Engineer: The target is the MHD2 domain of human BAI1-associated protein 3.

Target sequence: DEAVAPLMKYLDEKLALLNASLVKGNLSRVLEALWELLLQAILQALGANRDVSADFYSRFHFTLEALVSFFHAEGQGLPLESLRDGSYKRLKEELRLHKCSTRECIEQF

Starting binder sequence: SQEEFEALEEILLYALQALNTTSPEEKKRYAELFEEAVREFYKQFGGNEQIVEFMTAFRRKVMKQLANN

Folding the sequences together gives this model.
């Protein structure tokens, strides 16, 4: 209930921005909206799942770099500088912090 | 358009599932779903050359990544 309301508000805001951009028919705007939605969803999931394994964070870091490659699409998608700015930087820092925390727990055993 | 966004989201989700599964059987299934979703995307949006060029490159990168995993 309480967790769903902020997500729904977030999605409504993104859909409104997406709709305005798509009326003008710009692939880059579609990709930017999808990229931001994806990063925000990942950030919310990381905030909710603080006790995850180092294996998860390593695979997710790998996946994040693959996603950058997919959205760049050999120059047919978004520029690398756009993909690696903003929310991407925040996500990379969150992944780094979670990896360090998991390693500390493993070392205690 | 919103239809383009939703189609791309579906394709992306299948690609992510294929990349993150450890089961070879599940990886094969999600890769097949990815390819099917891409084929449907071409049927629906194939009249736009820019979108087709994007999806062609996008698919190429995904399949290369799956082969490396």
């Amino acid at each position: 209930d309480e967790a769903v309301a902020p997500l729904m508000k977030y999605l409504d805001e993104k859909l409104a921005l997406l709709n305005a951009s798509l009326v003008k028919g710009n692939l880059s705007r579609v990709l930017e909206a999808l990229w931001e939605l994806l990063l925000q969803a990942i950030l919310q999931a990381l905030g909710a799942n603080r006790d995850v394994s180092a294996d998860f964070y390593s695979r997710f870091h790998f996946t994040l770099e693959a996603l950058v490659s997919f959205f760049h699409a050999e120059g047919q998608g978004l520029p690398l500088e756009s993909l690696r700015d903003g929310s991407y930087k925040r996500l990379k820092e969150e992944l780094r912090l979670h990896k360090c925390s998991t390693r500390e727990c493993i070392e205690q055993f | 358009s919103q239809e383009e966004f939703e189609a791309l989201e579906e394709i992306l989700l299948y690609a992510l599932q294929a990349l993150n599964t450890t089961s070879p059987e599940e990886k094969k299934r999600y890769a097949e779903l990815f390819e099917e979703a891409v084929r449907e995307f071409y049927k629906q949006f194939g009249g736009n050359e820019q979108i087709v060029e994007f999806m062609t490159a996008f698919r190429r990168k995904v399949m290369k990544q799956l082969a490396n995993n």

Analyst: All structures and outcomes here are computed predictions, with no experimental confirmation.

Engineer: With Ser1Val, would the binder hold the target more firmly?

Analyst: No, less firmly in the prediction, so the starting design stays. Ser1, at the binder's tip, only grazes the target's Val30. Valine rests against it, but the binder's Phe5 loses the target's Leu18 and Val30, and its Leu12 loses the target's Leu34. Those hydrophobic losses may outweigh the gains.

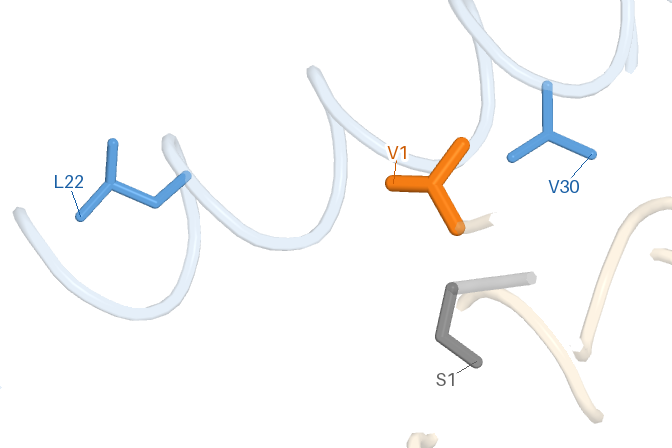
Ser1Val beside the target's Leu22 and Val30, with the old side chain gray, the new one orange and target residues blue. Only one of the repeated predictions is pictured each time, with dashes for its possible hydrogen bonds; some don't hold up in repeat predictions, and the text doesn't count them.

Engineer: How does the Lys61His mutant compare with the starting design in affinity?

Analyst: It is predicted to fall far short. Lys61, in the binder's third helix, lies against the target's Phe70 and Glu74, a pairing that suits a long carbon chain with a positive tip. The histidine mutant cannot be placed reliably, so its contacts offer no explanation.

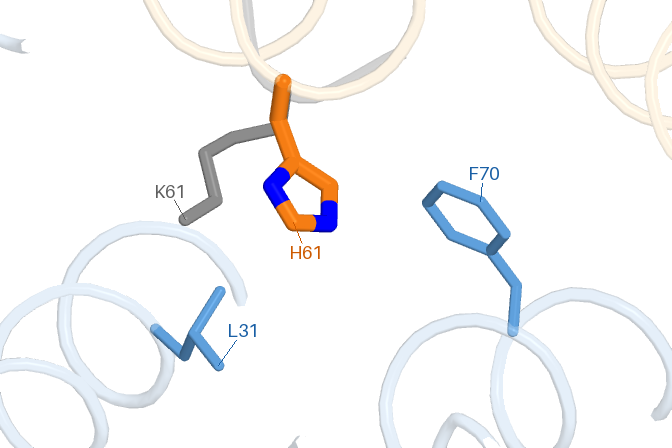
Lys61His near the target's Leu31 and Phe70, with the old binder overlaid on the new pose.

Engineer: Estimate whether Lys61Phe improves, impairs or maintains binding.

Analyst: It is expected to impair binding severely. Phenylalanine puts a rigid, uncharged ring where the flexible lysine meets the target's Phe70 and Glu74. It may fit poorly beside the acidic glutamate, but the modelled arrangement is too uncertain to tell.

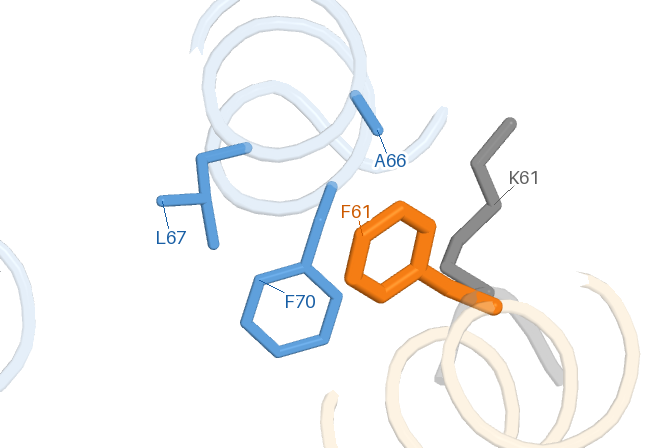
Lys61Phe near the target's Ala66, Leu67 and Phe70, with the old binder overlaid on the new pose.

Engineer: Briefly: Glu53Arg and binding?

Analyst: It improves predicted binding, and this mutant becomes the best design so far. Glu53, in the binder's third helix, hardly reaches Gln76 in a target loop. Arginine lies against that glutamine and hydrogen-bonds to it. Its greater length and its hydrogen-bond donors probably make the difference.

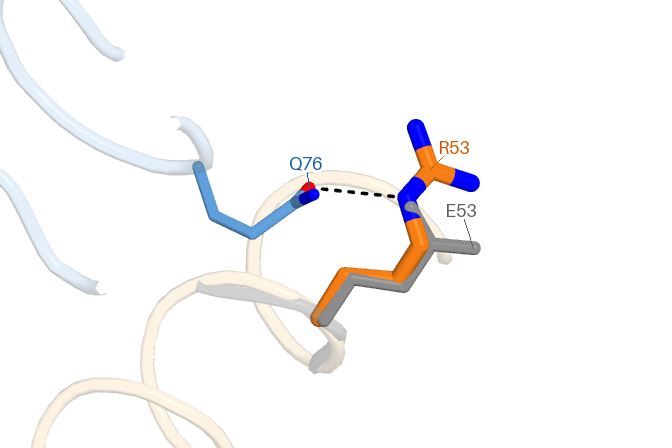
Glu53Arg beside the target's Gln76.

Engineer: With Glu53Arg carried forward, does Val62Leu disrupt association with the target?

Analyst: Yes, predicted association is badly disrupted. The binder's Val62, in the third helix, sits against the target's Phe70. Leucine is also hydrophobic, but longer and differently branched, so the space may be tight. That remains an inference, since the mutant has no dependable modelled position.

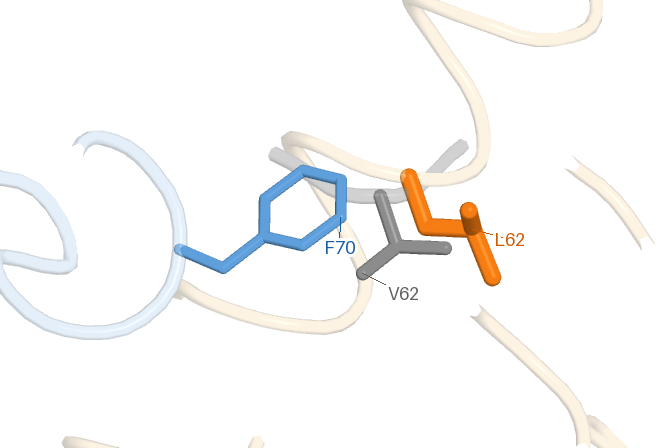
Val62Leu near the target's Phe70, with the old binder overlaid on the new pose.

Engineer: Would Leu12Tyr give the binder a firmer hold?

Analyst: No, the computed hold is much weaker. In the best design so far, Leu12 in the first helix meets the target's Leu34, Leu38 and Phe71. Tyrosine gives up Leu38 and hydrogen-bonds to the backbone of the target's Phe70, while the binder's Leu19 loses contact with Phe70. The larger ring may shift how the helix sits, at a cost the hydrogen bond cannot repay.

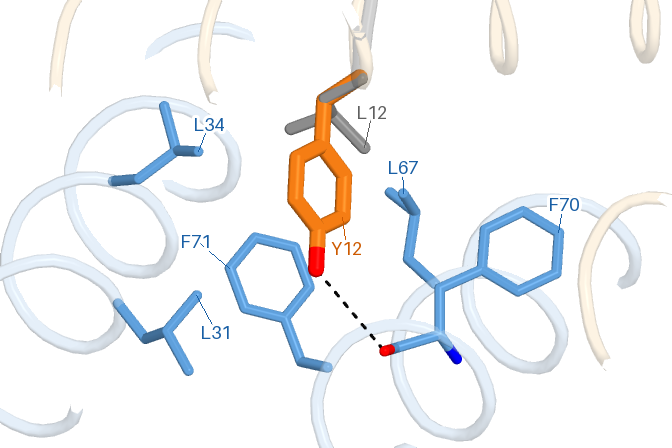
Leu12Tyr among the target's Leu34, Phe70 and Phe71, with the old binder overlaid on the new pose.

Engineer: How does Lys61His compare with the best design so far, now that the binder has Arg53?

Analyst: It matches it closely in predicted affinity, and lysine stays. Histidine keeps the contacts with the target's Phe70 and Glu74 and adds a hydrogen bond to Glu74. The same substitution fares far worse in the starting design, so its effect appears to depend on the surrounding sequence, though the contacts do not show why.

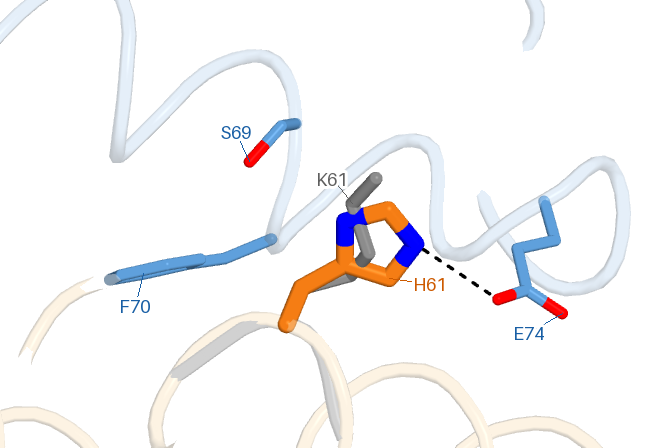
Lys61His near the target's Ser69, Phe70 and Glu74, with the old binder overlaid on the new pose.

Engineer: Is Val62Trp likely to improve, impair or maintain binding?

Analyst: The prediction is a large impairment. Tryptophan still touches the target's Phe70, but the binder's Phe5 and Leu12 lose the target's Leu37 and Leu34, respectively. New contacts with the target's Asn19 do not compensate. Together with the leucine mutant, this suggests that binder position 62 has little room beyond a valine.

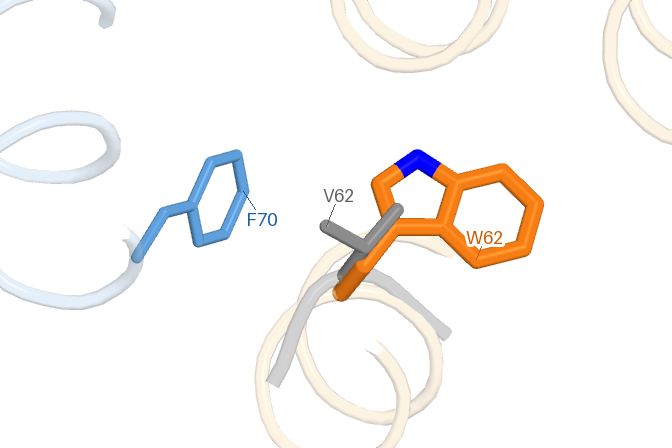
Val62Trp beside the target's Phe70, with the old binder overlaid on the new pose.

Engineer: In short, what does Leu19Trp do to binding?

Analyst: It sharply weakens modelled binding. Leu19, in the binder's first helix, touches the target's Phe70, and tryptophan also spreads over Thr63, Ala66 and Leu67. However, the binder's Leu12 loses the target's Leu34 and Phe71, and its Phe5 loses the target's Leu37. Bulk at one spot seems to unseat the rest of the helix.

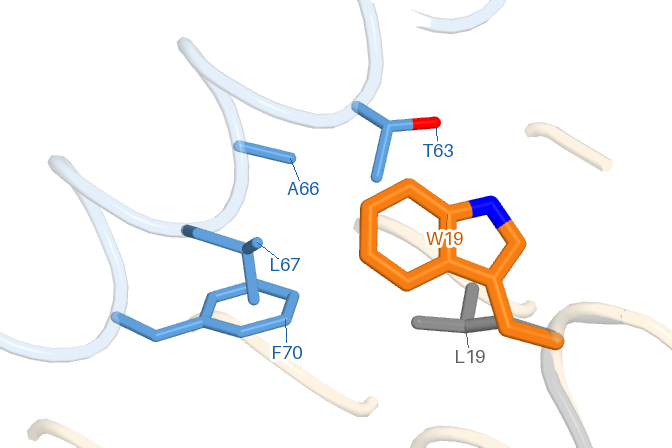
Leu19Trp against the target's Thr63, Ala66, Leu67 and Phe70, with the old binder overlaid on the new pose.

Engineer: Does Phe5Leu disrupt the association?

Analyst: Yes, it is predicted to weaken. Phe5, early in the binder's first helix, covers the target's Val30, Ala33, Leu34 and Leu37. Leucine keeps Val30 and Leu34 and picks up the target's Leu15, but lets go of Ala33 and Leu37. The broad aromatic ring probably covers this hydrophobic patch better.

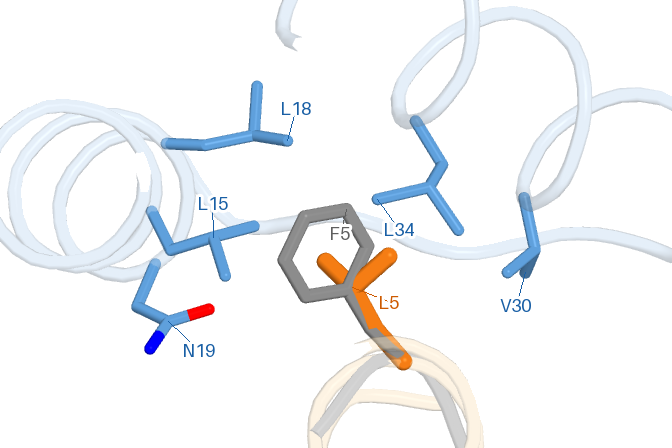
Phe5Leu near the target's Leu15, Val30 and Leu34, with the old binder overlaid on the new pose.

Engineer: Would the binder grip more firmly with Gln50Val?

Analyst: No, far less firmly, according to the prediction. In the best design so far, Gln50 in the third helix touches the target's Val23. Valine is shorter, has no side-chain hydrogen bonding and is less suited to helices. Any of these could matter, but the mutant's placement is too doubtful to settle the cause.

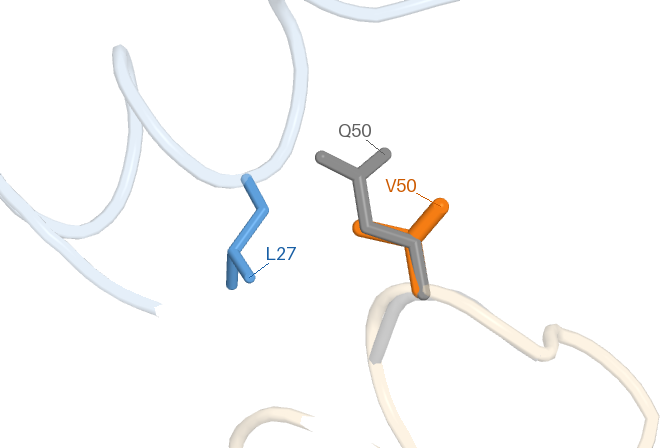
Gln50Val near the target's Leu27, with the old binder overlaid on the new pose.

Engineer: How does the affinity of the Ala57Thr mutant compare with that of the best design so far?

Analyst: The two are predicted to be close, so alanine stays. Ala57, in the binder's third helix, nestles against the target's loop residues Ala73, Glu74 and Gln76. Threonine loses Gln76, while the binder's Phe54 trades the target's Leu27 for Phe71 and its Lys61 gains a hydrogen bond to the target's Ser69. Gains and losses appear to cancel.

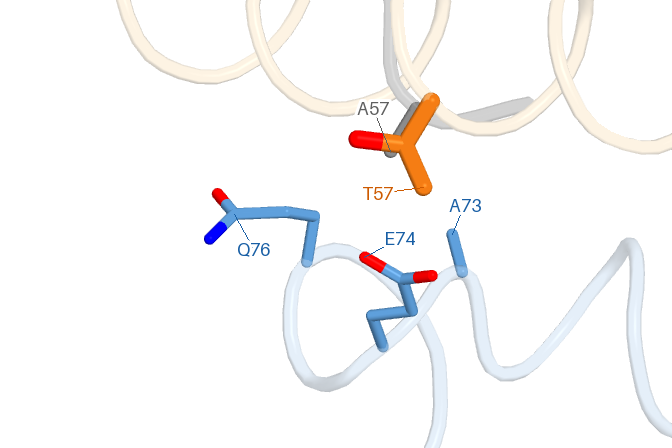
Ala57Thr beside the target's Ala73, Glu74 and Gln76.

Engineer: Estimate the effect of Arg60Tyr on binding.

Analyst: It is expected to maintain binding, and is not carried forward. The binder's Arg60, in the third helix, forms a salt bridge with the target's Glu74, which tyrosine only brushes. The binder's Lys61 then forms a salt bridge with Glu74 instead, which may be why the loss is tolerated.

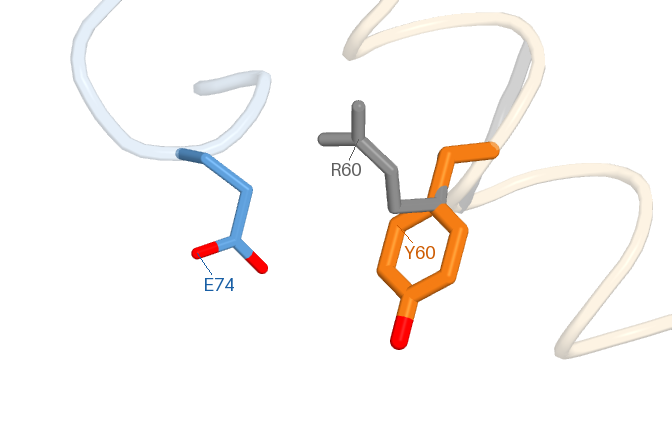
Arg60Tyr beside the target's Glu74.

Engineer: Briefly: Leu12Ser and binding?

Analyst: Predicted binding improves, and the substitution joins Glu53Arg in the best design so far. Leucine contacts the target's Leu34, Leu38 and Phe71, whereas serine scarcely reaches them. Giving up hydrophobic contact is usually costly, but here the binder's Phe58 gains contact with Phe71. A small side chain may let the helices settle better, which also fits the poor result with tyrosine.

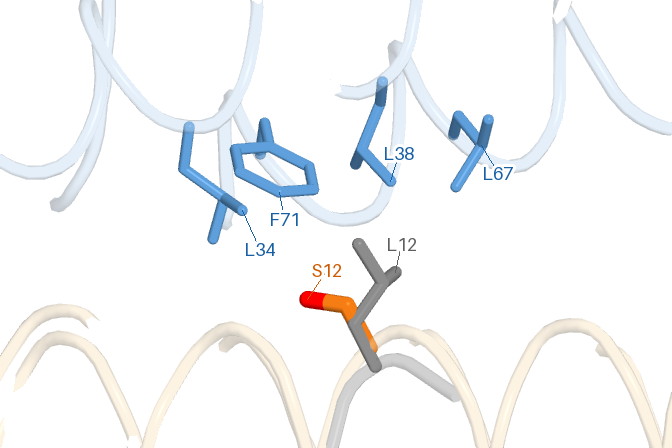
Leu12Ser among the target's Leu34, Leu38, Leu67 and Phe71.

Engineer: Does adding Asn20Met to that design disrupt association?

Analyst: No, computed association is about the same, and asparagine stays. Asn20, in the binder's first helix, hydrogen-bonds to the target's Thr63 and, through its backbone, to the target's Arg59. Methionine keeps the backbone bond and leans on the target's Phe60 and Thr63. Nonpolar contact seems to make up for the lost hydrogen bond.

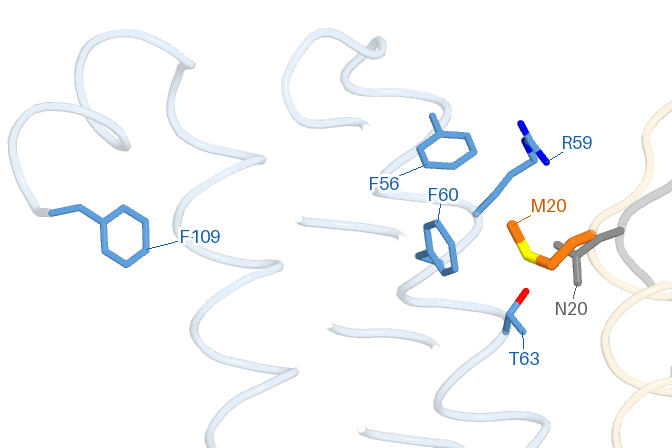
Asn20Met near the target's Arg59, Phe60 and Thr63.

Engineer: Would Glu9Lys make the binder hold on more firmly?

Analyst: No, it is predicted to hold about as firmly as before, so glutamate stays. Glu9, in the binder's first helix, touches the target's Leu34. Lysine also reaches Leu37, while the binder's Leu19 loses the target's Phe70. Both side chains probably meet the leucine surface through their carbon chains, which would explain why reversing the charge matters little.

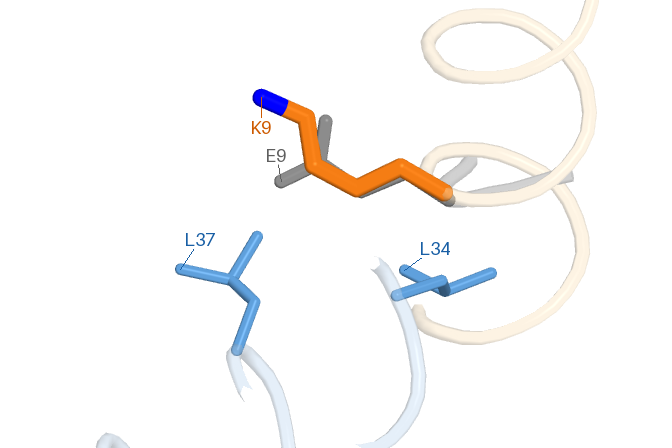
Glu9Lys beside the target's Leu34 and Leu37.

Engineer: How does the Glu4Leu mutant compare with the best design so far?

Analyst: It outperforms it in predicted affinity and is kept. Glu4, in the binder's first helix, hydrogen-bonds to the target's Asn26. Leucine exchanges that bond for contact with the target's Leu27 and Val30, and the binder's Gln50 moves from the target's Leu27 to Lys24. Covering those hydrophobic side chains is plausibly worth more than a hydrogen bond that competes with water.

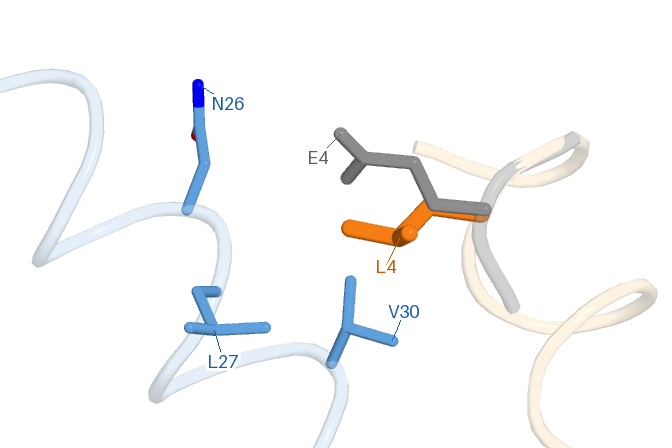
Glu4Leu beside the target's Asn26, Leu27 and Val30.

Engineer: Which design is best overall?

Analyst: The one with Glu4Leu + Leu12Ser + Glu53Arg, which is predicted to bind far better than the start and has a confidently modelled interface.

Final binder sequence: SQELFEALEEISLYALQALNTTSPEEKKRYAELFEEAVREFYKQFGGNEQIVRFMTAFRRKVMKQLANN

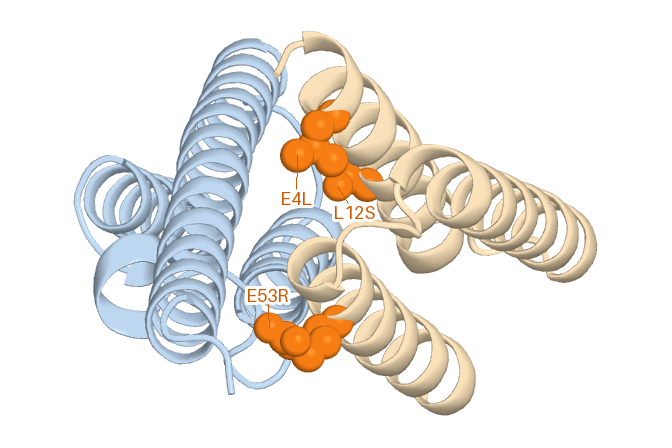
The whole final complex, with the target pale blue, the binder pale orange and the side chains that differ from the start as orange spheres.

Engineer: What does this target want from a binder?

Analyst: The predictions favor hydrophobic contact from two binder helices, supported by polar bonds. In the first helix, they favor leucine at position 4 against the target's Leu27 and Val30, an aromatic ring at 5 over the patch from Val30 to Leu37, and a small residue at 12. The binder's Leu16 meets the target's Leu67, and its Leu19 and Asn20 meet the target's Arg59 and Thr63.

In the third helix, the binder's Phe54 spans the target's Leu27, Leu31 and the loop around Gln76, while its Phe58, Lys61, Val62 and Gln65 gather around the target's Phe70. The predictions favor glutamine over valine at binder position 50 and arginine at 53 to reach the target's Gln76. A positive charge at either 60 or 61 can pair with the target's Glu74, and binder positions 9, 20 and 57 tolerate the alternatives tried.

They disfavor extra bulk at binder positions 12, 19 and 62, leucine at 5 and, at least in the starting design, valine at 1 or a ring at 61. A side chain that adds contacts of its own can still lower predicted affinity when packing elsewhere is lost.